Researcher: The target is an acyl-CoA thioester hydrolase from Chitinophagaceae.

Target sequence: MSPVLTESANILVKFNEADPLGIVWHGHYIRYFEDGREAFGEKYGFRYLDIYKEGYTVPVVNVQCNYKRSLRYGDRVVVETTYVNTAAAKIRFEYKLYNFATGELVADGSSLQVFLDVATSSLQLTIPPFFEKWKAQHGQIIAPNNVKK

Starting minibinder sequence: VKLISEAELREFADALRRGNLSPEERERLRERWYRRAWRRYRENPGASLADLFETPREIKRIYERAR

Folding the sequences together gives this model.
Amino acid sequence: MSPVLTESANILVKFNEADPLGIVWHGHYIRYFEDGREAFGEKYGFRYLDIYKEGYTVPVVNVQCNYKRSLRYGDRVVVETTYVNTAAAKIRFEYKLYNFATGELVADGSSLQVFLDVATSSLQLTIPPFFEKWKAQHGQIIAPNNVKK
Amino acid sequence: VKLISEAELREFADALRRGNLSPEERERLRERWYRRAWRRYRENPGASLADLFETPREIKRIYERAR
């Protein structure tokens, strides 16, 4: 019964993101994912800076993108970013990218981030306490079974 | 949920028809209405993405018809 955590951002495709035919180079779709994570973080108090203040960096270690339709210079992209809860010390997001003017799905994908300690760069193997708290605040921890007989 | 009223869409169409707008001016007008739709979507917690996309589709159709 966890609530769905999602946020949308509206991004204008810039001239320097398209090739001479006006078509967006596929690599920029990954940057649109990042823009979506920033908007998500603003909504839910989970920006890179918020996490950095807790003592961690959160590098992306995997990204997948399924390209369905091209984007062109001057298009606007709506990036819908959805958090996917996991029991691991990782942050999973899923993305849907839509053309603003048509509503058509142009891409979908996912990303995975891990936690590194800012001071030591060591990989965190257990969920940081602040992340446990953040999950609880947003209904993302599987509630302990409270049926104690 | 309707983000741009029928009257407002008529206002947009009328501005395109009556103006001696350069191509750049036409694009700026369309962009102004796109941004208005997005802002109202953001300001309305009850609006869905499906609600959002109805309005940009209509703006686009009006824009292209008025060429």

Modeller: All structures and effects on binding discussed here are predicted by a model, not measured in a laboratory.

Researcher: What happens when binder Leu52 and Pro56 both change to Met?

Modeller: The mutant comes out behind the starting design, our baseline, in the prediction. Both residues sit on the binder's third helix, where Leu52 rests against target Phe100, and Pro56 against Phe100 and its loop neighbor Ala101. Methionine is hydrophobic but more flexible, so it may fit this loop less snugly. The mutant cannot be placed reliably, and neither substitution can be blamed alone.

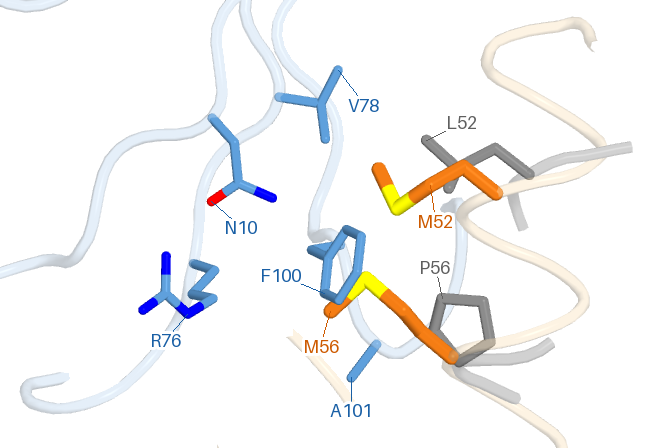
Leu52 to Met and Pro56 to Met, overlaid on the baseline pose near target Phe100 and Ala101, with old side chains gray, new ones orange and target residues blue. Dashes in these pictures mark polar contacts in a single prediction; the text follows the consensus of the predictions, so the two can differ.

Researcher: And binder Phe53 to Tyr, on the same helix?

Modeller: The modelled interface deteriorates sharply. Phe53 nestles among target Val78 and Tyr98, on strands, and Phe100 and Gly103, in the loop. Tyrosine adds only a hydroxyl, which may be costly to bury in this largely nonpolar patch, though the mutant's pose is too uncertain to confirm that.

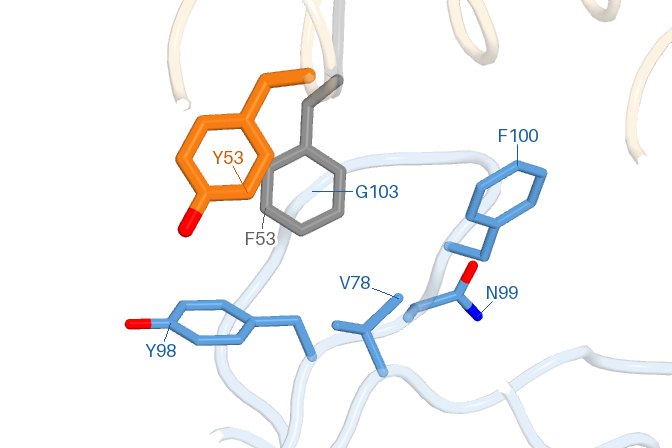
Phe53 to Tyr, overlaid on the baseline pose among target Val78, Tyr98, Phe100 and Gly103.

Researcher: What about Glu31 to Gln, on the binder's second helix?

Modeller: On this baseline, it is expected to reduce affinity. Glu31 forms a salt bridge with Arg76 on a target strand. Glutamine has a similar shape without the charge, so losing that attraction is a plausible cause. No dependable binding arrangement emerges.

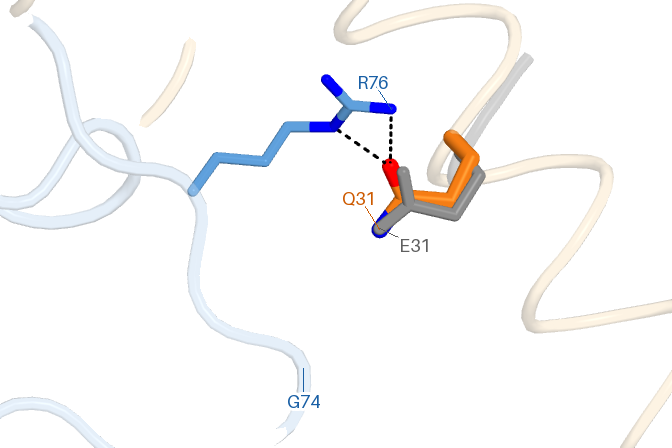
Glu31 to Gln, with target Gly74 and Arg76.

Researcher: Suppose the binder takes Tyr34 to Met together with Lys60 to Gln.

Modeller: That mutant is inferior by the score. Tyr34, on the second helix, lies against target Phe100, while Lys60, on the third, lies along target Ala101 and Thr102. An aromatic ring and a positive charge disappear together, and without a trustworthy pose it is unclear which matters.

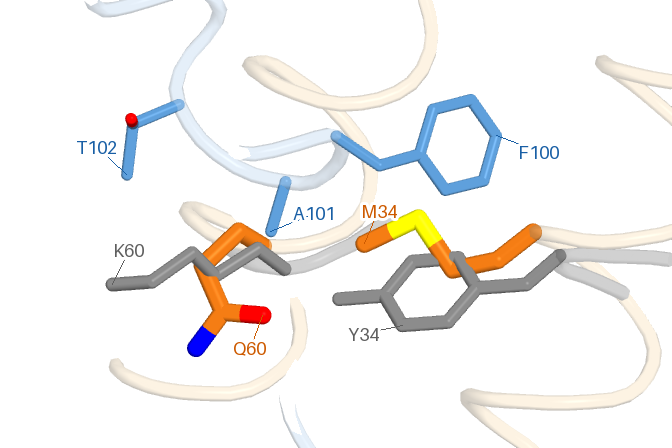
Tyr34 to Met and Lys60 to Gln, beside target Phe100, Ala101 and Thr102.

Researcher: How does binder Lys60 to Glu fare alone?

Modeller: It is predicted to destabilize the complex greatly. Lysine's long hydrocarbon stem can lean on target Ala101 and Thr102, whereas glutamate is shorter and oppositely charged. Either difference could matter, but the new contacts are unresolved, and Lys60 has no salt bridge to explain so large an effect.

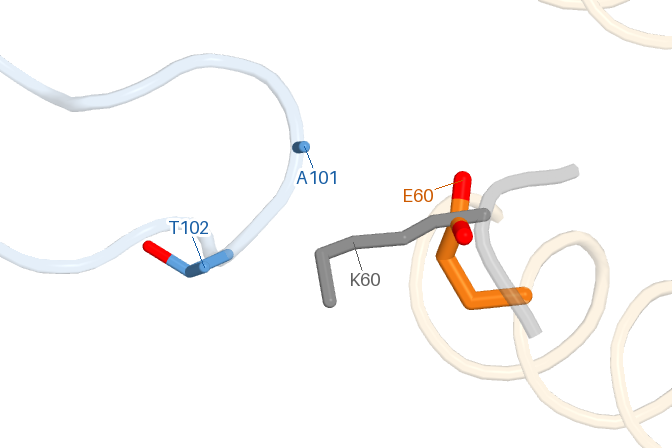
Lys60 to Glu, next to target Ala101 and Thr102.

Researcher: What does Leu52 to Lys do to the binder?

Modeller: It comes out far behind in the prediction. Leucine offers target Phe100 a nonpolar surface, and lysine probably brings a charge to a spot partly shielded from water. Where the mutant would sit remains uncertain.

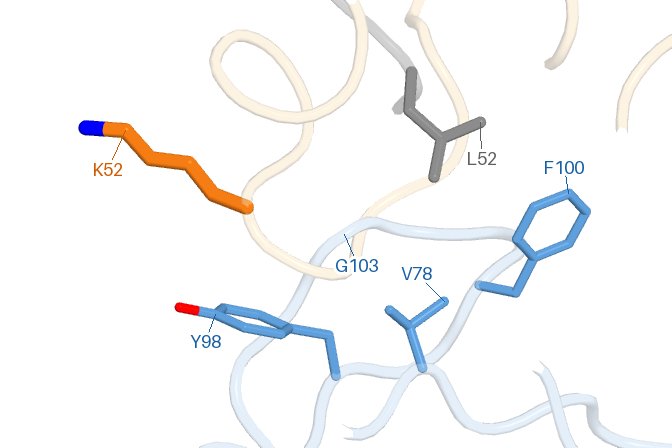
Leu52 to Lys, overlaid on the baseline pose near target Val78, Tyr98 and Phe100.

Researcher: And binder Phe53 to Glu?

Modeller: This is expected to reduce affinity severely. The ring that covers target Val78, Tyr98, Phe100 and Gly103 gives way to a smaller, charged side chain. The model finds no convincing placement, consistent with a patch ill suited to burying a carboxylate.

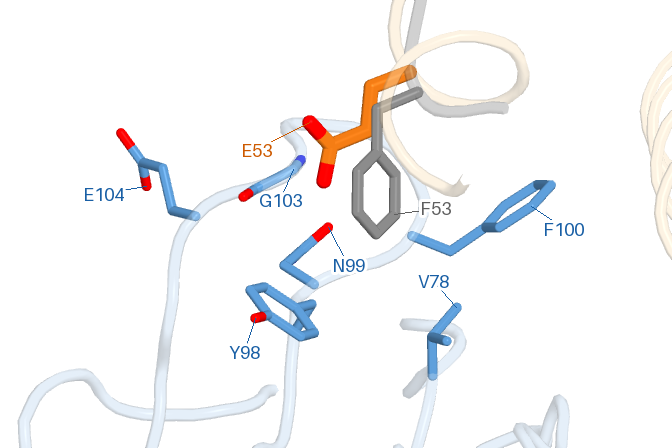
Phe53 to Glu, overlaid on the baseline pose among target Val78, Tyr98, Phe100 and Glu104.

Researcher: What comes of binder Glu31 to Tyr?

Modeller: The mutant is far inferior by the score, so the starting design remains the baseline. Tyrosine cannot keep the salt bridge to target Arg76, and its bulky ring may be hard to accommodate, although its contacts cannot be assigned.

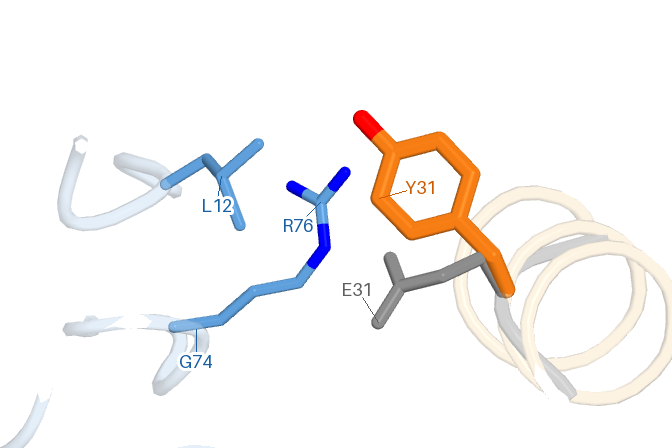
Glu31 to Tyr, overlaid on the baseline pose by target Leu12, Gly74 and Arg76.

Researcher: How about Arg35 to Glu with Pro56 to Gly in the binder?

Modeller: The modelled interface improves, and both substitutions enter the baseline. Arg35, on the second helix, holds a positive charge close to target Arg76. Glu35 instead rests against Arg76 and forms a salt bridge with it, and binder Tyr34 gains contact with that arginine too. Gly56 only grazes target Phe100 and Ala101, where proline makes fuller contact. Turning repulsion into attraction is an appealing explanation, but the effects of the two substitutions are not separated.

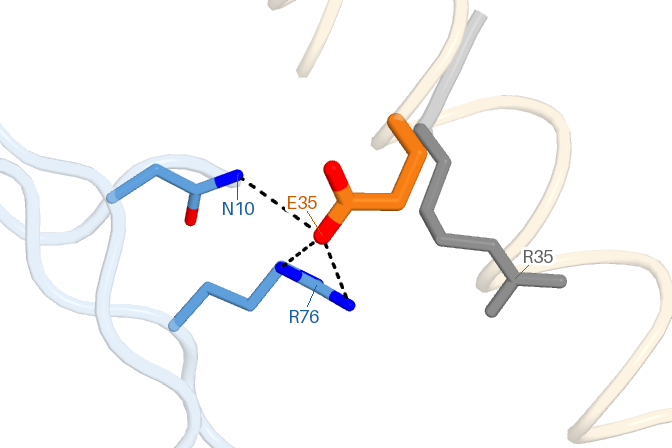
Arg35 to Glu, with target Asn10 and Arg76.

Researcher: What does binder Glu31 to Gln do on this baseline?

Modeller: Here it is predicted to stabilize the complex, and it is carried forward. Gln31 trades the salt bridge for hydrogen bonds to target Arg76 and the backbone of Gly74. Binder Arg30 also gains a hydrogen bond to that backbone, and binder Tyr34 reaches target Ala101. With Glu35 now pairing with Arg76, position 31 may no longer need a charge, and an amide can both donate and accept hydrogen bonds. The same substitution thus has opposite outcomes in two backgrounds.

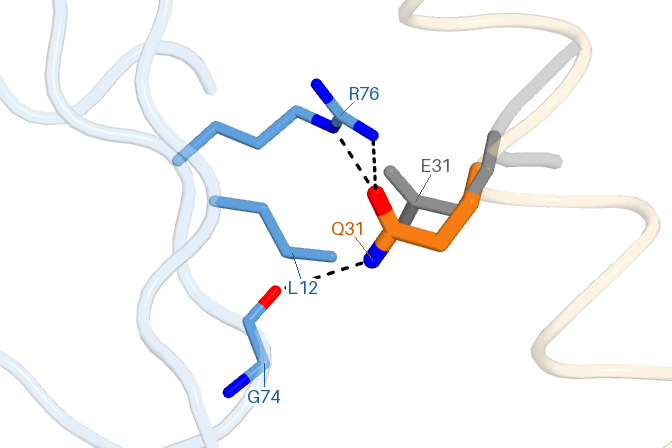
Glu31 to Gln, near target Leu12, Gly74 and Arg76.

Researcher: What about binder Phe53 to Trp?

Modeller: The modelled interface deteriorates greatly. Tryptophan is still aromatic, but its double ring may be too large for the space that phenylalanine occupies between target Val78, Tyr98, Phe100 and Gly103. That is an inference, since the mutant has no well-defined pose.

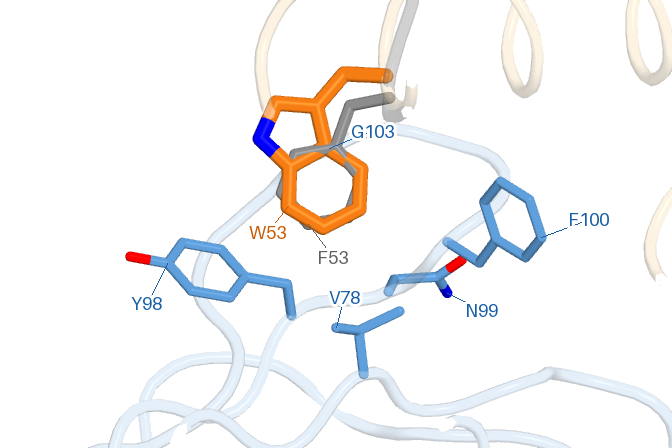
Phe53 to Trp, among target Val78, Tyr98, Phe100 and Gly103.

Researcher: And binder Gln31 to Asp combined with Glu35 to Arg?

Modeller: That pair comes out far behind in the prediction. Asp31 makes a salt bridge with target Arg76 but lacks glutamine's hydrogen bond to target Gly74. Arg35 still touches Arg76, with like charges replacing a salt bridge. Binder Arg30 also loses Gly74, and binder Tyr34 loses target Ala101. Renewed repulsion and lost hydrogen bonds probably outweigh the new ion pair.

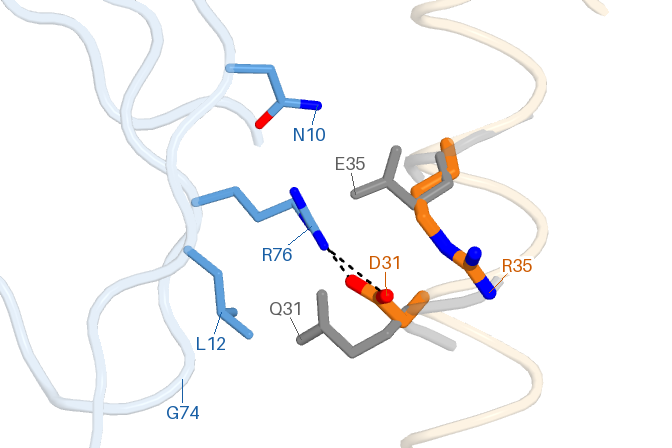
Gln31 to Asp and Glu35 to Arg, with target Asn10, Leu12, Gly74 and Arg76.

Researcher: What if binder Gln31 to Asp comes with Leu52 to Val instead?

Modeller: The combination is expected to reduce affinity. Asp31 hardly reaches target Arg76, and Val52 keeps target Phe100 but loses the contact that Leu52 has with target Val78 in this baseline. Binder Arg30 and Tyr34 again lose Gly74 and Ala101, although binder Trp38 gains contact with Phe100 and binder Leu49 with Val78. Both new side chains may be too short, but their shares of the loss are unknown.

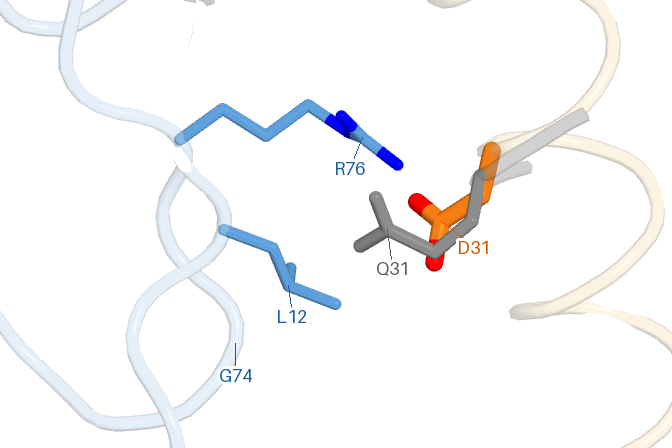
Gln31 to Asp, beside target Leu12, Gly74 and Arg76.

Researcher: How does binder Phe53 to Lys turn out?

Modeller: It is predicted to destabilize the complex severely, with no credible docking position. A flexible, charged chain presumably cannot replace a flat ring against target Val78, Tyr98, Phe100 and Gly103. With either charge and both larger aromatics faring badly, this patch seems to select for size as well as nonpolar character.

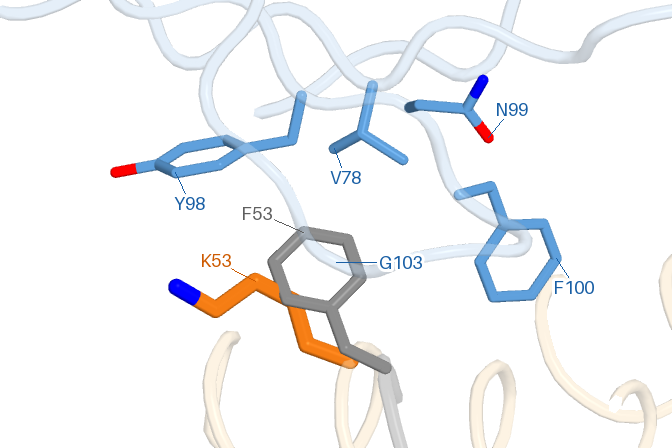
Phe53 to Lys, among target Val78, Tyr98, Phe100 and Gly103.

Researcher: What about Tyr41 to Phe and Arg42 to Lys, on the binder's second helix?

Modeller: This mutant is superior by the score and becomes the baseline. Tyr41 just brushes target Ser8, while Phe41 has no consistent target contact. Lys42 retains the salt bridge that arginine makes with Glu7 on a target strand. These contacts do not explain the gain, and neither substitution can be credited alone.

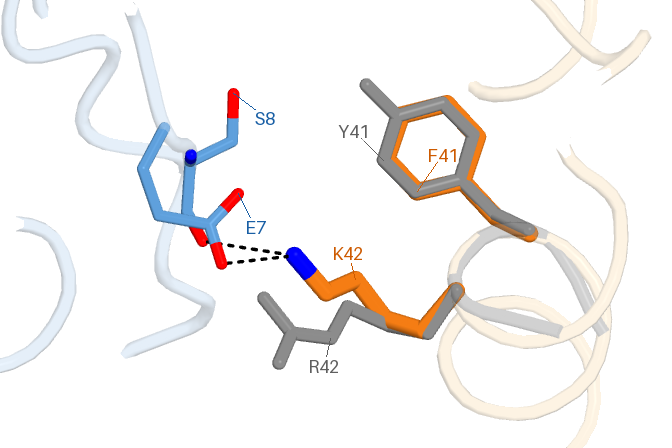
Tyr41 to Phe and Arg42 to Lys, near target Glu7 and Ser8.

Researcher: And binder Lys60 to Phe?

Modeller: The modelled interface deteriorates sharply, so lysine stays. Lys60 touches both target Ala101 and Thr102, whereas Phe60 touches only Ala101. A rigid ring may follow this loop less well than a long, flexible chain whose charged tip can stay in water.

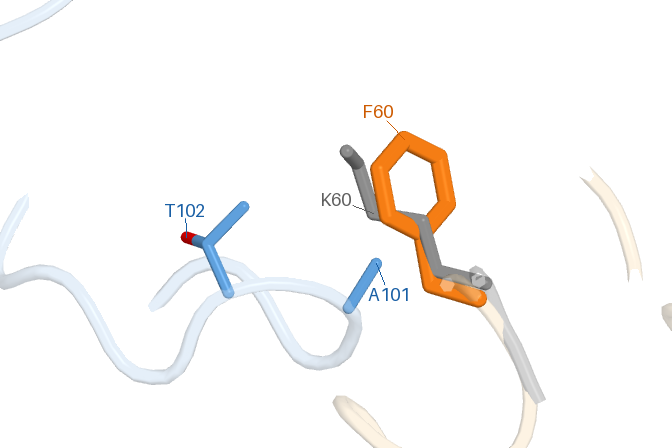
Lys60 to Phe, beside target Ala101 and Thr102.

Researcher: Which design is best overall?

Modeller: The binder carrying Glu31 to Gln, Arg35 to Glu, Tyr41 to Phe, Arg42 to Lys and Pro56 to Gly. It comes out far ahead of the start in the prediction, with a confidently modelled interface.

Final sequence: VKLISEAELREFADALRRGNLSPEERERLRQRWYERAWRRFKENPGASLADLFETGREIKRIYERAR

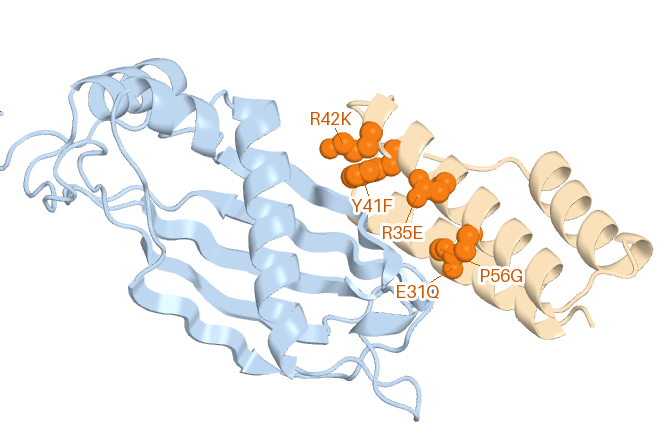
The whole final complex, with the target pale blue, the binder pale orange and side chains that differ from the start as orange spheres.

Researcher: So what does this target want from a binder?

Modeller: The predictions favor closely fitted nonpolar side chains around target Val78 and Phe100. Binder Phe53 is preferred to Tyr, Trp, Glu and Lys, and Leu52 to Lys, with Met and Val at 52 seen only in double mutants that fall behind. Binder Tyr34 bridges target Arg76, Phe100 and Ala101. Binder Trp38 covers target Ser8 through Asn10 as well as Val78 and Phe100, and binder Leu49 meets target Glu80, though neither is varied.

Around target Arg76, they favor an acidic Glu35 on the binder together with a neutral Gln31, which joins binder Arg30 in hydrogen bonding to the target's Gly74 backbone. Elsewhere, the favored binder offers a positive Lys42 to target Glu7, a hydrogen bond from Arg57 to the backbone of target Thr102, and the long chain of Lys60 along target Ala101 and Thr102.

The predictions argue against charge or extra bulk at binder position 53, Glu or Phe at 60, a positive residue at 35 facing target Arg76, and removing the acid at 31 while that arginine has no other acidic partner.